# Fitting a helical minibinder to a β-sheet on a nucleoside transporter

A β-sheet face poses an awkward chemical problem. Its backbone hydrogen bonds are largely satisfied between strands, so a binder must work mostly with side chains. At this site on a nucleoside transporter from Enterobacterales, short ones such as valine and cysteine share the surface with long, charged glutamate, arginine and lysine. The problem is to cover the nonpolar groups without stranding the charges away from water.

The target sequence is: MKEGIYTVVFESSQQSVGEGVVVINNGRVHGGDMAFTIRGIMKRPVMELEVHYYNRDIPSVLGMEEDYWLEMSYREAGEGRYVFSGHVKGHPERMLKACAVFLTPLLK

The starting design, a 70-residue minibinder, is: SSAYDDFAELVKKYEKSNKGIAEEAKKFVKKHNITEEKAKELTDEYYKKNGKSRAAAFKMFLLLLIILSN

Here is the predicted structure of the unmutated complex.
């Protein structure tokens, strides 16, 4: 996945839609939105993403009440576009799909 | 109504709220047999016809890509 800043839209199996921003750098993912932070290491076939639920005023798209890990796979869906699919670790019924689009390269 | 008119209505709804928008987008995909190519065409048409509110159309396009990835 190209290093840079991405915008993300995501949908849960509970029909909630959310948005966020992520940074891909040195094989690592960092990002979040107004409710969560996300951190992980990019790998195939499955990556694990740590989700920290820091703003409880915003309902969780996955119905989680505490921090959790996502198990996610991804594929390229066009130039600078990636589709992610996965679930909460230990809760395979709590599914998440996301689309990430490249916005800008990182400063050097 | 046409695929474009329905798409534009979804974009305007999404601009105001993300509540229920995933279910409406899924109905739209089914109603019009939307493909990824068609979704891109509708998004591009929206950009040409609306000089503003392009962010919501882009987000709708990304949501449609998620739905189509099933």
């Amino acid at each position: 996945m190209k290093e840079g800043i991405y915008t993300v839209v995501f949908e849960s199996s509970q029909q909630s839609v959310g948005e966020g921003v992520v940074v891909i750098n040195n094989g690592r993912v960092h990002g979040g939105d107004m409710a969560f932070t996300i951190r992980g290491i990019m790998k195939r076939p499955v990556m694990e993403l740590e989700v920290h639920y820091y703003n409880r005023d915003i309902p969780s798209v996955l119905g989680m009440e505490e921090d959790y890990w996502l198990e996610m796979s991804y594929r390229e869906a066009g130039e600078g576009r990636y589709v992610f699919s996965g679930h909460v670790k230990g809760h395979p019924e709590r599914m998440l799909k996301a689309c990430a689009v490249f916005l800008t390269p990182l400063l050097k | 109504s046409s695929a474009y008119d329905d798409f534009a209505e979804l974009v305007k709804k999404y601009e105001k709220s993300n509540k229920g928008i995933a279910e409406e987008a899924k109905k739209f995909v089914k109603k019009h047999n939307i493909t990824e190519e068609k979704a891109k065409e509708l998004t591009d048409e929206y950009y040409k016809k609306n000089g503003k509110s392009r962010a919501a159309a882009f987000k709708m396009f990304l949501l449609l890509l998620i739905i189509l990835s099933n």

All structures and binding outcomes described here come from computation, and none has been measured. Each trial mutates the baseline, meaning the best binder so far. The first baseline is the starting design, which has no reliably predicted position on the target.

## Trial 1: Leu62 to Phe and Asn70 to Gln

The binder bearing Leu62 to Phe and Asn70 to Gln is predicted to stick to the target less well than the baseline. The first mutation puts an aromatic ring in helix 4, and the second lengthens the amide at the end of the chain. Neither design settles into a dependable pose, so contacts cannot explain the loss. The pair is discarded.

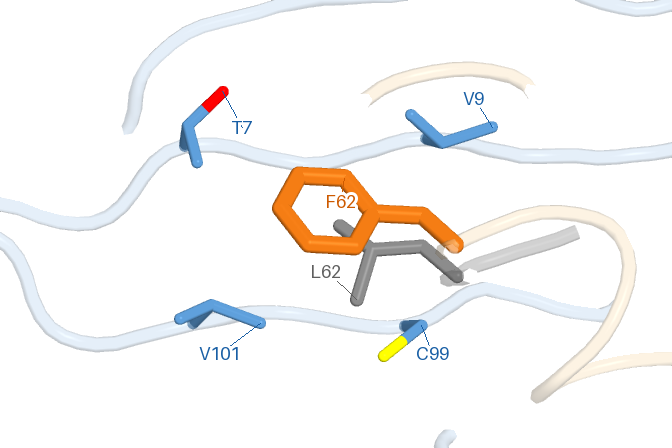
Leu62 to Phe, with the old side chain in gray, the new one in orange and target residues Thr7, Val9, Cys99 and Val101 in blue. The close-ups each come from a single predicted structure, whose polar contacts are dashed; the description keeps to bonds found in a majority of the models.

## Trial 2: Asn70 to Gln

Applied to the baseline, Asn70 to Gln alone is roughly binding-neutral in the model. The amide chemistry is conserved, the pose remains uncertain and Asn70 stays. By comparison, Phe62 is the likely cause of the loss in trial 1.

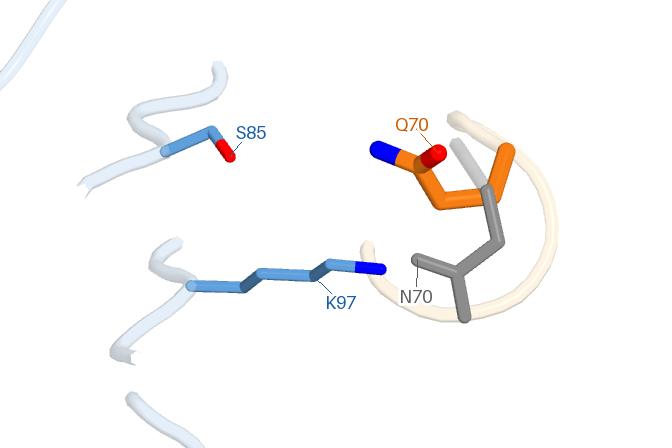
Asn70 to Gln, with target residues Ser85 and Lys97.

## Trial 3: Ala22 to Glu and Leu63 to Ile

Ala22 to Glu and Leu63 to Ile are expected to leave the binder holding the target less tightly. Helix 2 gains a larger, charged side chain, and helix 4 a β-branched one that generally suits helices less well than leucine. Either could be responsible, and there is no trustworthy pose to consult. Neither is kept.

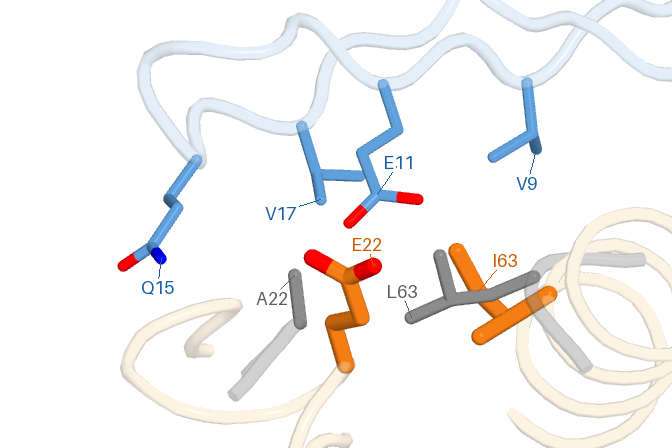
Ala22 to Glu and Leu63 to Ile, with target residues Val9, Glu11, Gln15 and Val17.

## Trial 4: Glu23 to Ile

The binder bearing Glu23 to Ile is predicted to stick better than the baseline. A defined pose now emerges, with Ile23 of helix 2 resting against target Gln15. The benefit may come from this contact or from removing a negative charge on a helix that passes target Glu11. This design becomes the baseline.

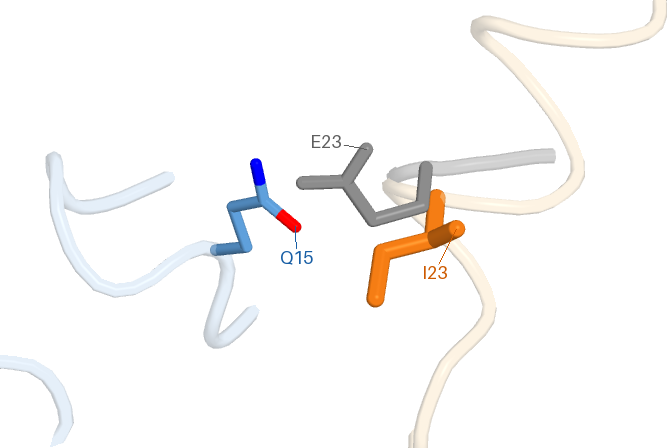
Glu23 to Ile, with target residue Gln15.

## Trial 5: Leu65 to Tyr and Ile66 to Trp

Applied to the baseline, Leu65 to Tyr and Ile66 to Trp strongly disfavor predicted binding. In helix 4, Leu65 lies against target Cys99, while Ile66 nestles among target Val9, Phe10, Lys97, Ala98 and Cys99. With the aromatic replacements, the binder can no longer be placed reliably. The rings may be too bulky for a helix lying so close to the sheet, although their effects cannot be separated. Both are dropped.

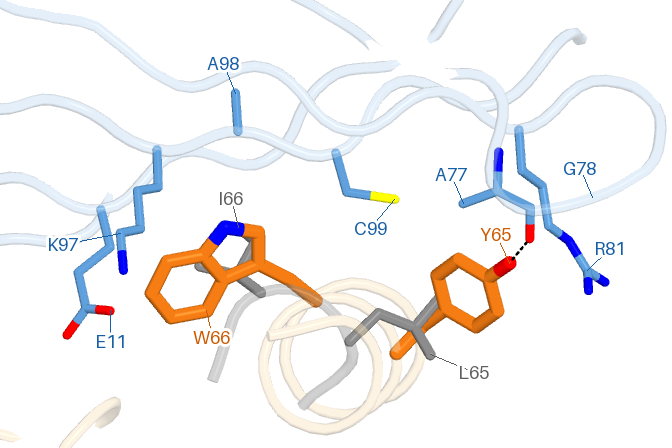
Leu65 to Tyr and Ile66 to Trp, with target residues including Glu11, Arg81, Lys97 and Cys99.

## Trial 6: Lys59 to Leu and Leu65 to Met

By prediction, Lys59 to Leu and Leu65 to Met leave the binder less tightly bound. Lys59, in helix 4, does two jobs: it packs against target Val9 and Glu19, and its amino group forms a salt bridge with that glutamate. Leucine can offer only packing. The missing charge plausibly explains why the pose becomes uncertain, but changing Leu65 beside target Cys99 may also contribute. The baseline stands.

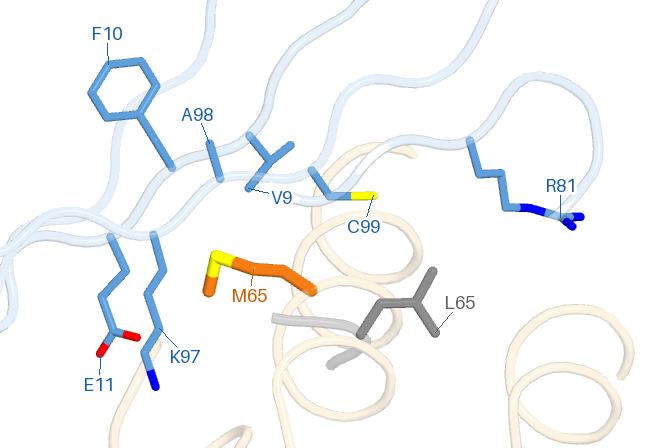
Leu65 to Met, with target residues including Val9, Arg81, Lys97 and Cys99.

## Trial 7: Ala22 to Leu

The binder bearing Ala22 to Leu sticks less well than the baseline in the model. The methyl group of Ala22 fits against target Glu11 and Gln15, whereas the leucine variant has no clear pose. There is probably too little room between helix 2 and these polar residues for a large hydrocarbon group. Alanine stays.

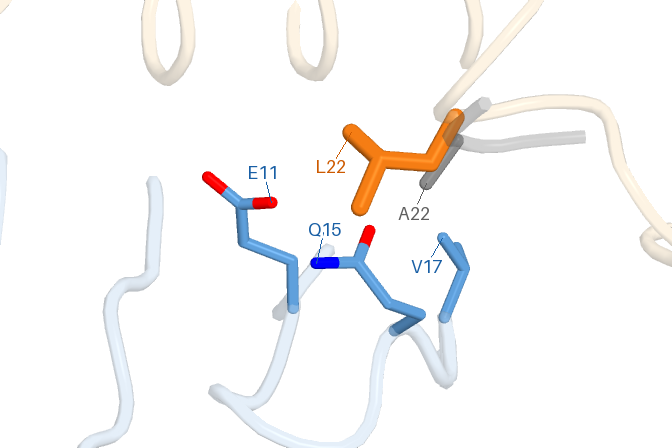
Ala22 to Leu, with target residues Glu11, Gln15 and Val17.

## Trial 8: Phe58 to Tyr and Leu62 to Phe

Applied to the baseline, Phe58 to Tyr and Leu62 to Phe are computed to disfavor binding. One helical turn apart, Phe58 covers target Thr7 and Val101, and Leu62 covers target Val9, Cys99 and Val101. The variant loses its defined placement and is discarded. Phe62 again accompanies a loss, suggesting that a rigid ring fits poorly here, though the new hydroxyl at position 58 could share the blame.

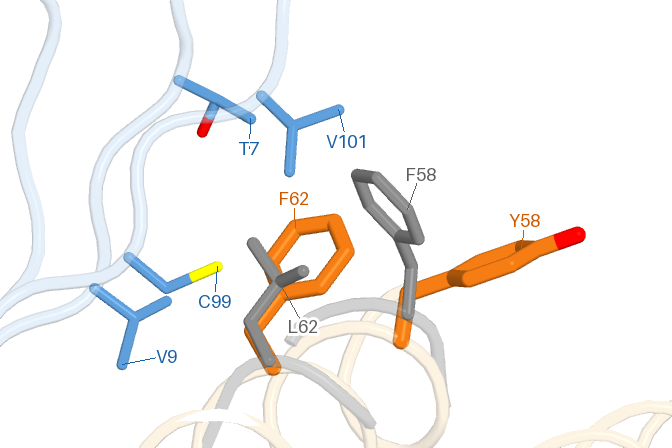
Phe58 to Tyr and Leu62 to Phe, with target residues Thr7, Val9, Cys99 and Val101.

## Trial 9: Tyr14 to Phe

Tyr14 to Phe is expected to leave the binder gripping less tightly. In helix 1, Tyr14 leans on target Val17 and hydrogen-bonds to target Glu19. Phenylalanine lacks only the hydroxyl, yet the pose becomes unreliable, which points to that hydrogen bond as an anchor. Tyrosine is retained.

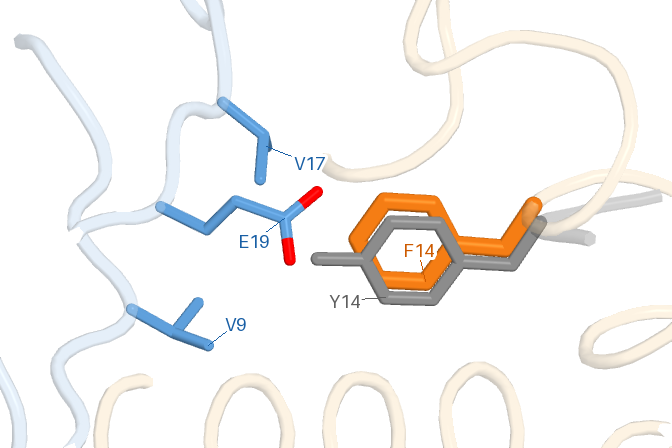
Tyr14 to Phe, with target residues Val9, Val17 and Glu19.

## Trial 10: Ala22 to Met

The binder bearing Ala22 to Met is predicted to stick less well than the baseline. The fit of alanine against target Glu11 and Gln15 again gives way to an uncertain pose. Because flexible methionine loses ground as branched leucine does, size seems more important than shape here. Ala22 remains.

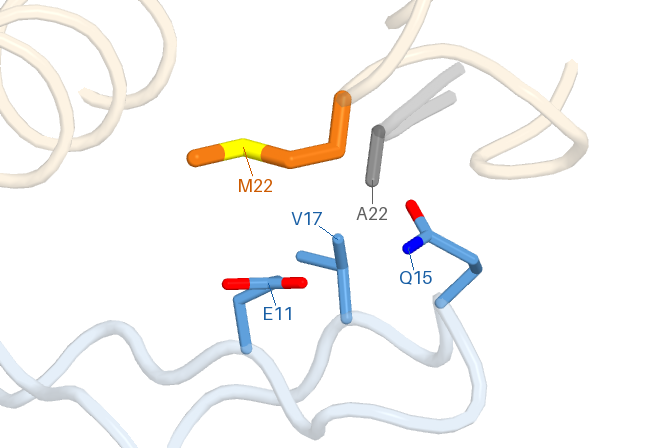
Ala22 to Met, with target residues Glu11, Gln15 and Val17.

## Trial 11: Leu62 to Met

Applied to the baseline, Leu62 to Met favors predicted binding. Methionine preserves the contacts with target Val9, Cys99 and Val101 and extends to target Thr7 and Val8. Nearby, binder Lys59 gains a hydrogen bond to target Thr7, while binder Phe58 loses contact with it. A long, unbranched side chain can probably follow the sheet more closely than leucine or phenylalanine can. Met62 is carried forward.

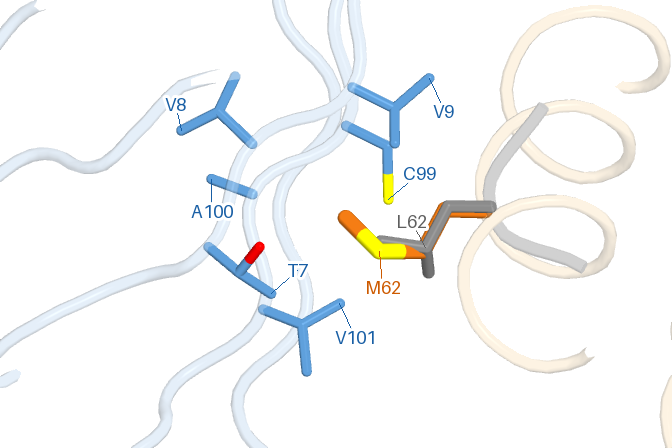
Leu62 to Met, with target residues Thr7, Val8, Val9, Cys99, Ala100 and Val101.

## Trial 12: Lys26 to Arg and Lys40 to Glu

Lys26 to Arg and Lys40 to Glu are expected to leave the binder more tightly bound. In helix 2, arginine maintains the salt bridge that lysine makes with target Glu11. In helix 3, Lys40 has no lasting partner, but Glu40 pairs with target Arg81. The new charge pair is an attractive explanation, although neither mutation is tested alone. Both enter the baseline.

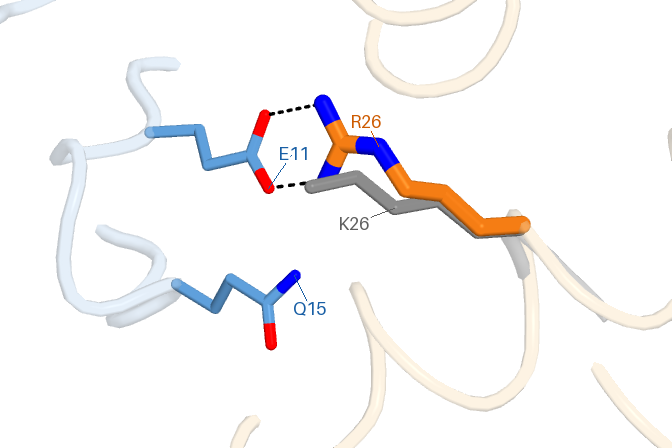
Lys26 to Arg, with target residues Glu11 and Gln15.

## Trial 13: Asn18 to Leu and Phe58 to Glu

The binder bearing Asn18 to Leu and Phe58 to Glu is modelled as sticking better than the baseline. Loop position 18 trades a hydrogen bond to the backbone of target Val17 for packing against target Val17 and Glu19. Glu58 only grazes target Val101, where phenylalanine makes fuller contact. Meanwhile, binder Met62 reaches target Ala100, and binder Leu65 leaves target Cys99. The new packing may outweigh what is lost, but the credit cannot be divided. Both mutations are kept.

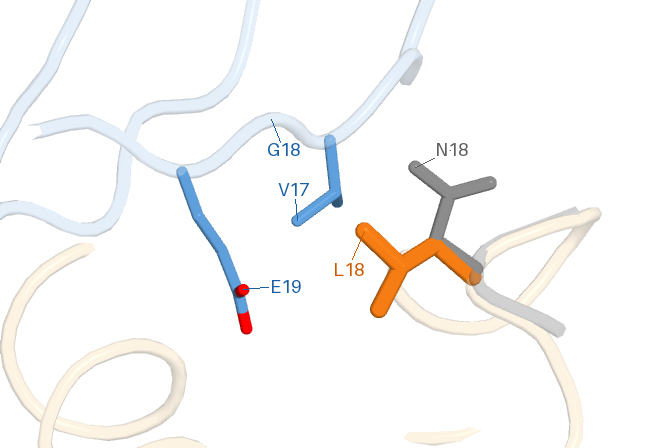
Asn18 to Leu, with target residues Val17, Gly18 and Glu19.

## Trial 14: Tyr14 to Asn

Applied to the baseline, Tyr14 to Asn strongly disfavors computed binding. Tyrosine here both rests against target Glu19 and hydrogen-bonds to it. Asparagine makes no persistent contact, and binder Leu63 also parts from target Val17. Together with trial 9, this suggests that the position needs both a hydrogen-bond donor and the length to deliver it. Tyr14 stays.

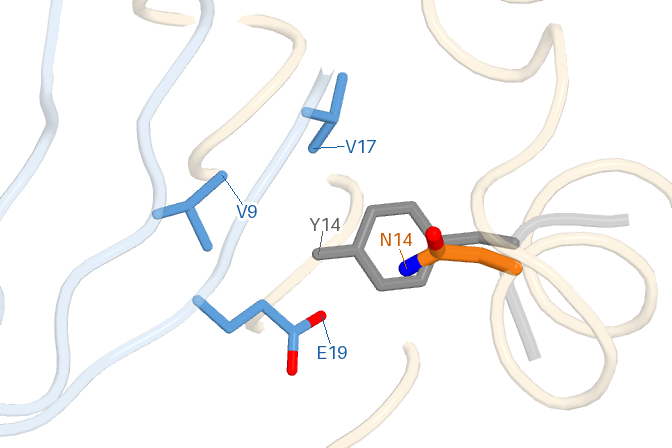
Tyr14 to Asn, with target residues Val9, Val17 and Glu19.

## Trial 15: Ile23 to Ser and Ser69 to Asp

By prediction, Ile23 to Ser and Ser69 to Asp leave the binder bound about as tightly as before. Ser23 keeps little of isoleucine's contact with target Gln15. In the terminal loop, Ser69 only brushes target Arg75, Val83 and Lys97, whereas Asp69 forms a salt bridge with the arginine, packs against the valine and makes a backbone hydrogen bond with the lysine. The effects might cancel, or both might be small. The baseline is unchanged.

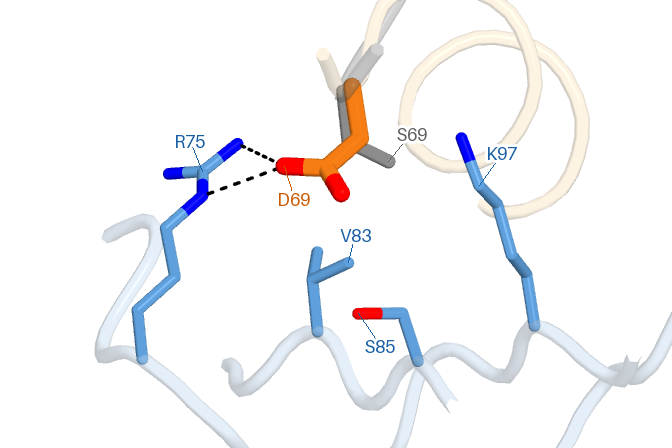
Ser69 to Asp, with target residues Arg75, Val83, Ser85 and Lys97.

## Trial 16: Ile23 to Ser

The binder bearing only Ile23 to Ser is predicted to stick about as well as the baseline. Contact with target Gln15 again dwindles, at no clear cost. The gain in trial 4 therefore probably owes more to removing glutamate than to adding isoleucine. With nothing gained by serine, Ile23 stays.

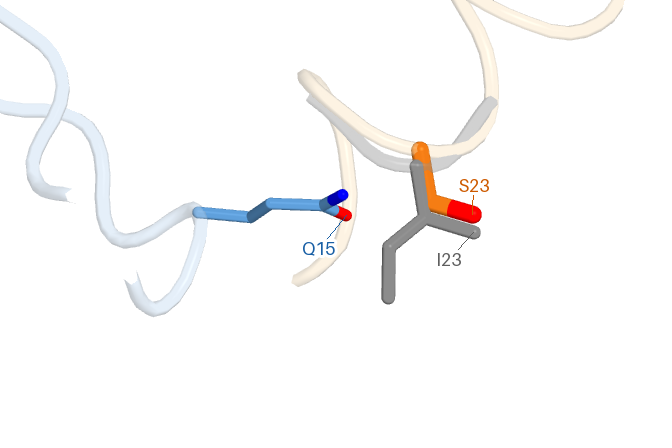
Ile23 to Ser, with target residue Gln15.

## Trial 17: Met62 to Val and Ile67 to His

Applied to the baseline, Met62 to Val and Ile67 to His strongly disfavor binding in the model. Valine retains target Val9, Cys99 and Val101 but falls short of target Thr7, Val8 and Ala100. Further along helix 4, His67 hydrogen-bonds to target Glu11, which isoleucine scarcely reaches.

Binder Leu63, Leu65 and Ser69 gain packing with target Val9, Cys99 and Val83, respectively, while binder Glu36 loses its salt bridge to target Arg75. Losing methionine's reach is a plausible cause of the decline, though histidine may contribute. Both mutations are discarded.

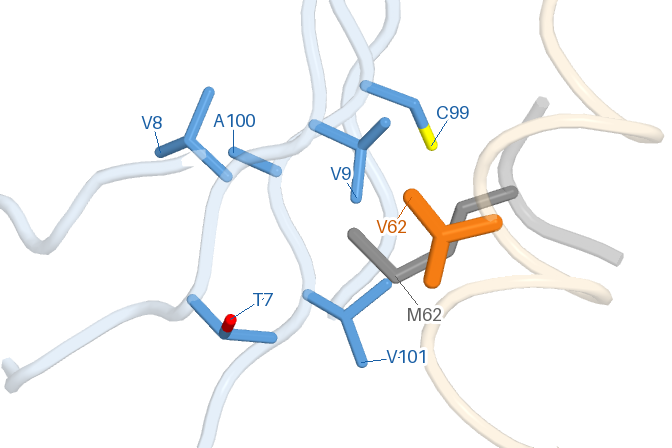
Met62 to Val, with target residues Thr7, Val8, Val9, Cys99, Ala100 and Val101.

## Trial 18: Lys12 to Glu and Ser69 to Asp

Lys12 to Glu and Ser69 to Asp are expected to leave binding about as tight as in the baseline. Position 12, in helix 1, has no stable target contact with either charge. Asp69 again turns glancing contacts with target Arg75, Val83 and Lys97 into firmer ones without clear benefit, perhaps because ordering a loop and displacing water offset them. Neither mutation is adopted.

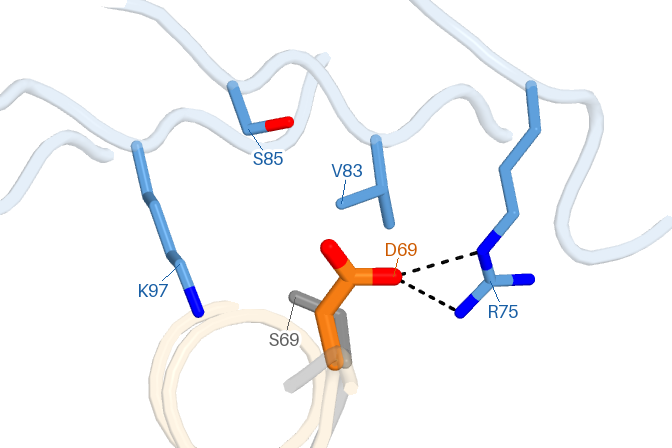
Ser69 to Asp, with target residues Arg75, Val83, Ser85 and Lys97.

## What this target wants from a binder

The best design is that of trial 13, which has a confidently modelled interface and far better predicted binding than the start. It carries Asn18 to Leu, Glu23 to Ile, Lys26 to Arg, Lys40 to Glu, Phe58 to Glu and Leu62 to Met.

Its sequence is: SSAYDDFAELVKKYEKSLKGIAIEARKFVKKHNITEEKAEELTDEYYKKNGKSRAAAEKMFMLLLIILSN

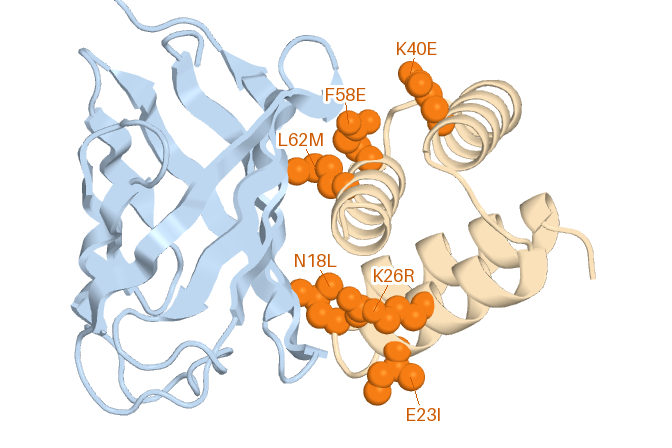
The final complex, with the target in pale blue, the binder in pale orange and side chains that differ from the start as orange spheres.

The predictions favor a nonaromatic, nonpolar center on helix 4, with flexible Met62 and compact Ile66 covering the strands around target Val9 and Cys99. Binder Leu18, Ile21 and Leu63 form a second patch around target Val17. Binder position 22 favors a small side chain, while position 23 accepts isoleucine or serine in preference to glutamate.

Around these patches, the favored design supplies partners for the target's charges. Binder Tyr14 and Lys59 meet target Glu19, and binder Arg26 meets target Glu11. Binder Glu36 and Glu40 pair with target Arg75 and Arg81, binder Phe61 lies against the latter arginine, and binder Asn70 hydrogen-bonds to target Lys97.

The predictions argue against enlarging Ala22 or giving up the hydroxyl or reach of Tyr14. Less certainly, because the evidence comes from paired mutations, they discourage phenylalanine or valine at position 62, large rings at 65 and 66, and loss of the charge at 59. Extra contacts from position 69 bring no clear predicted gain.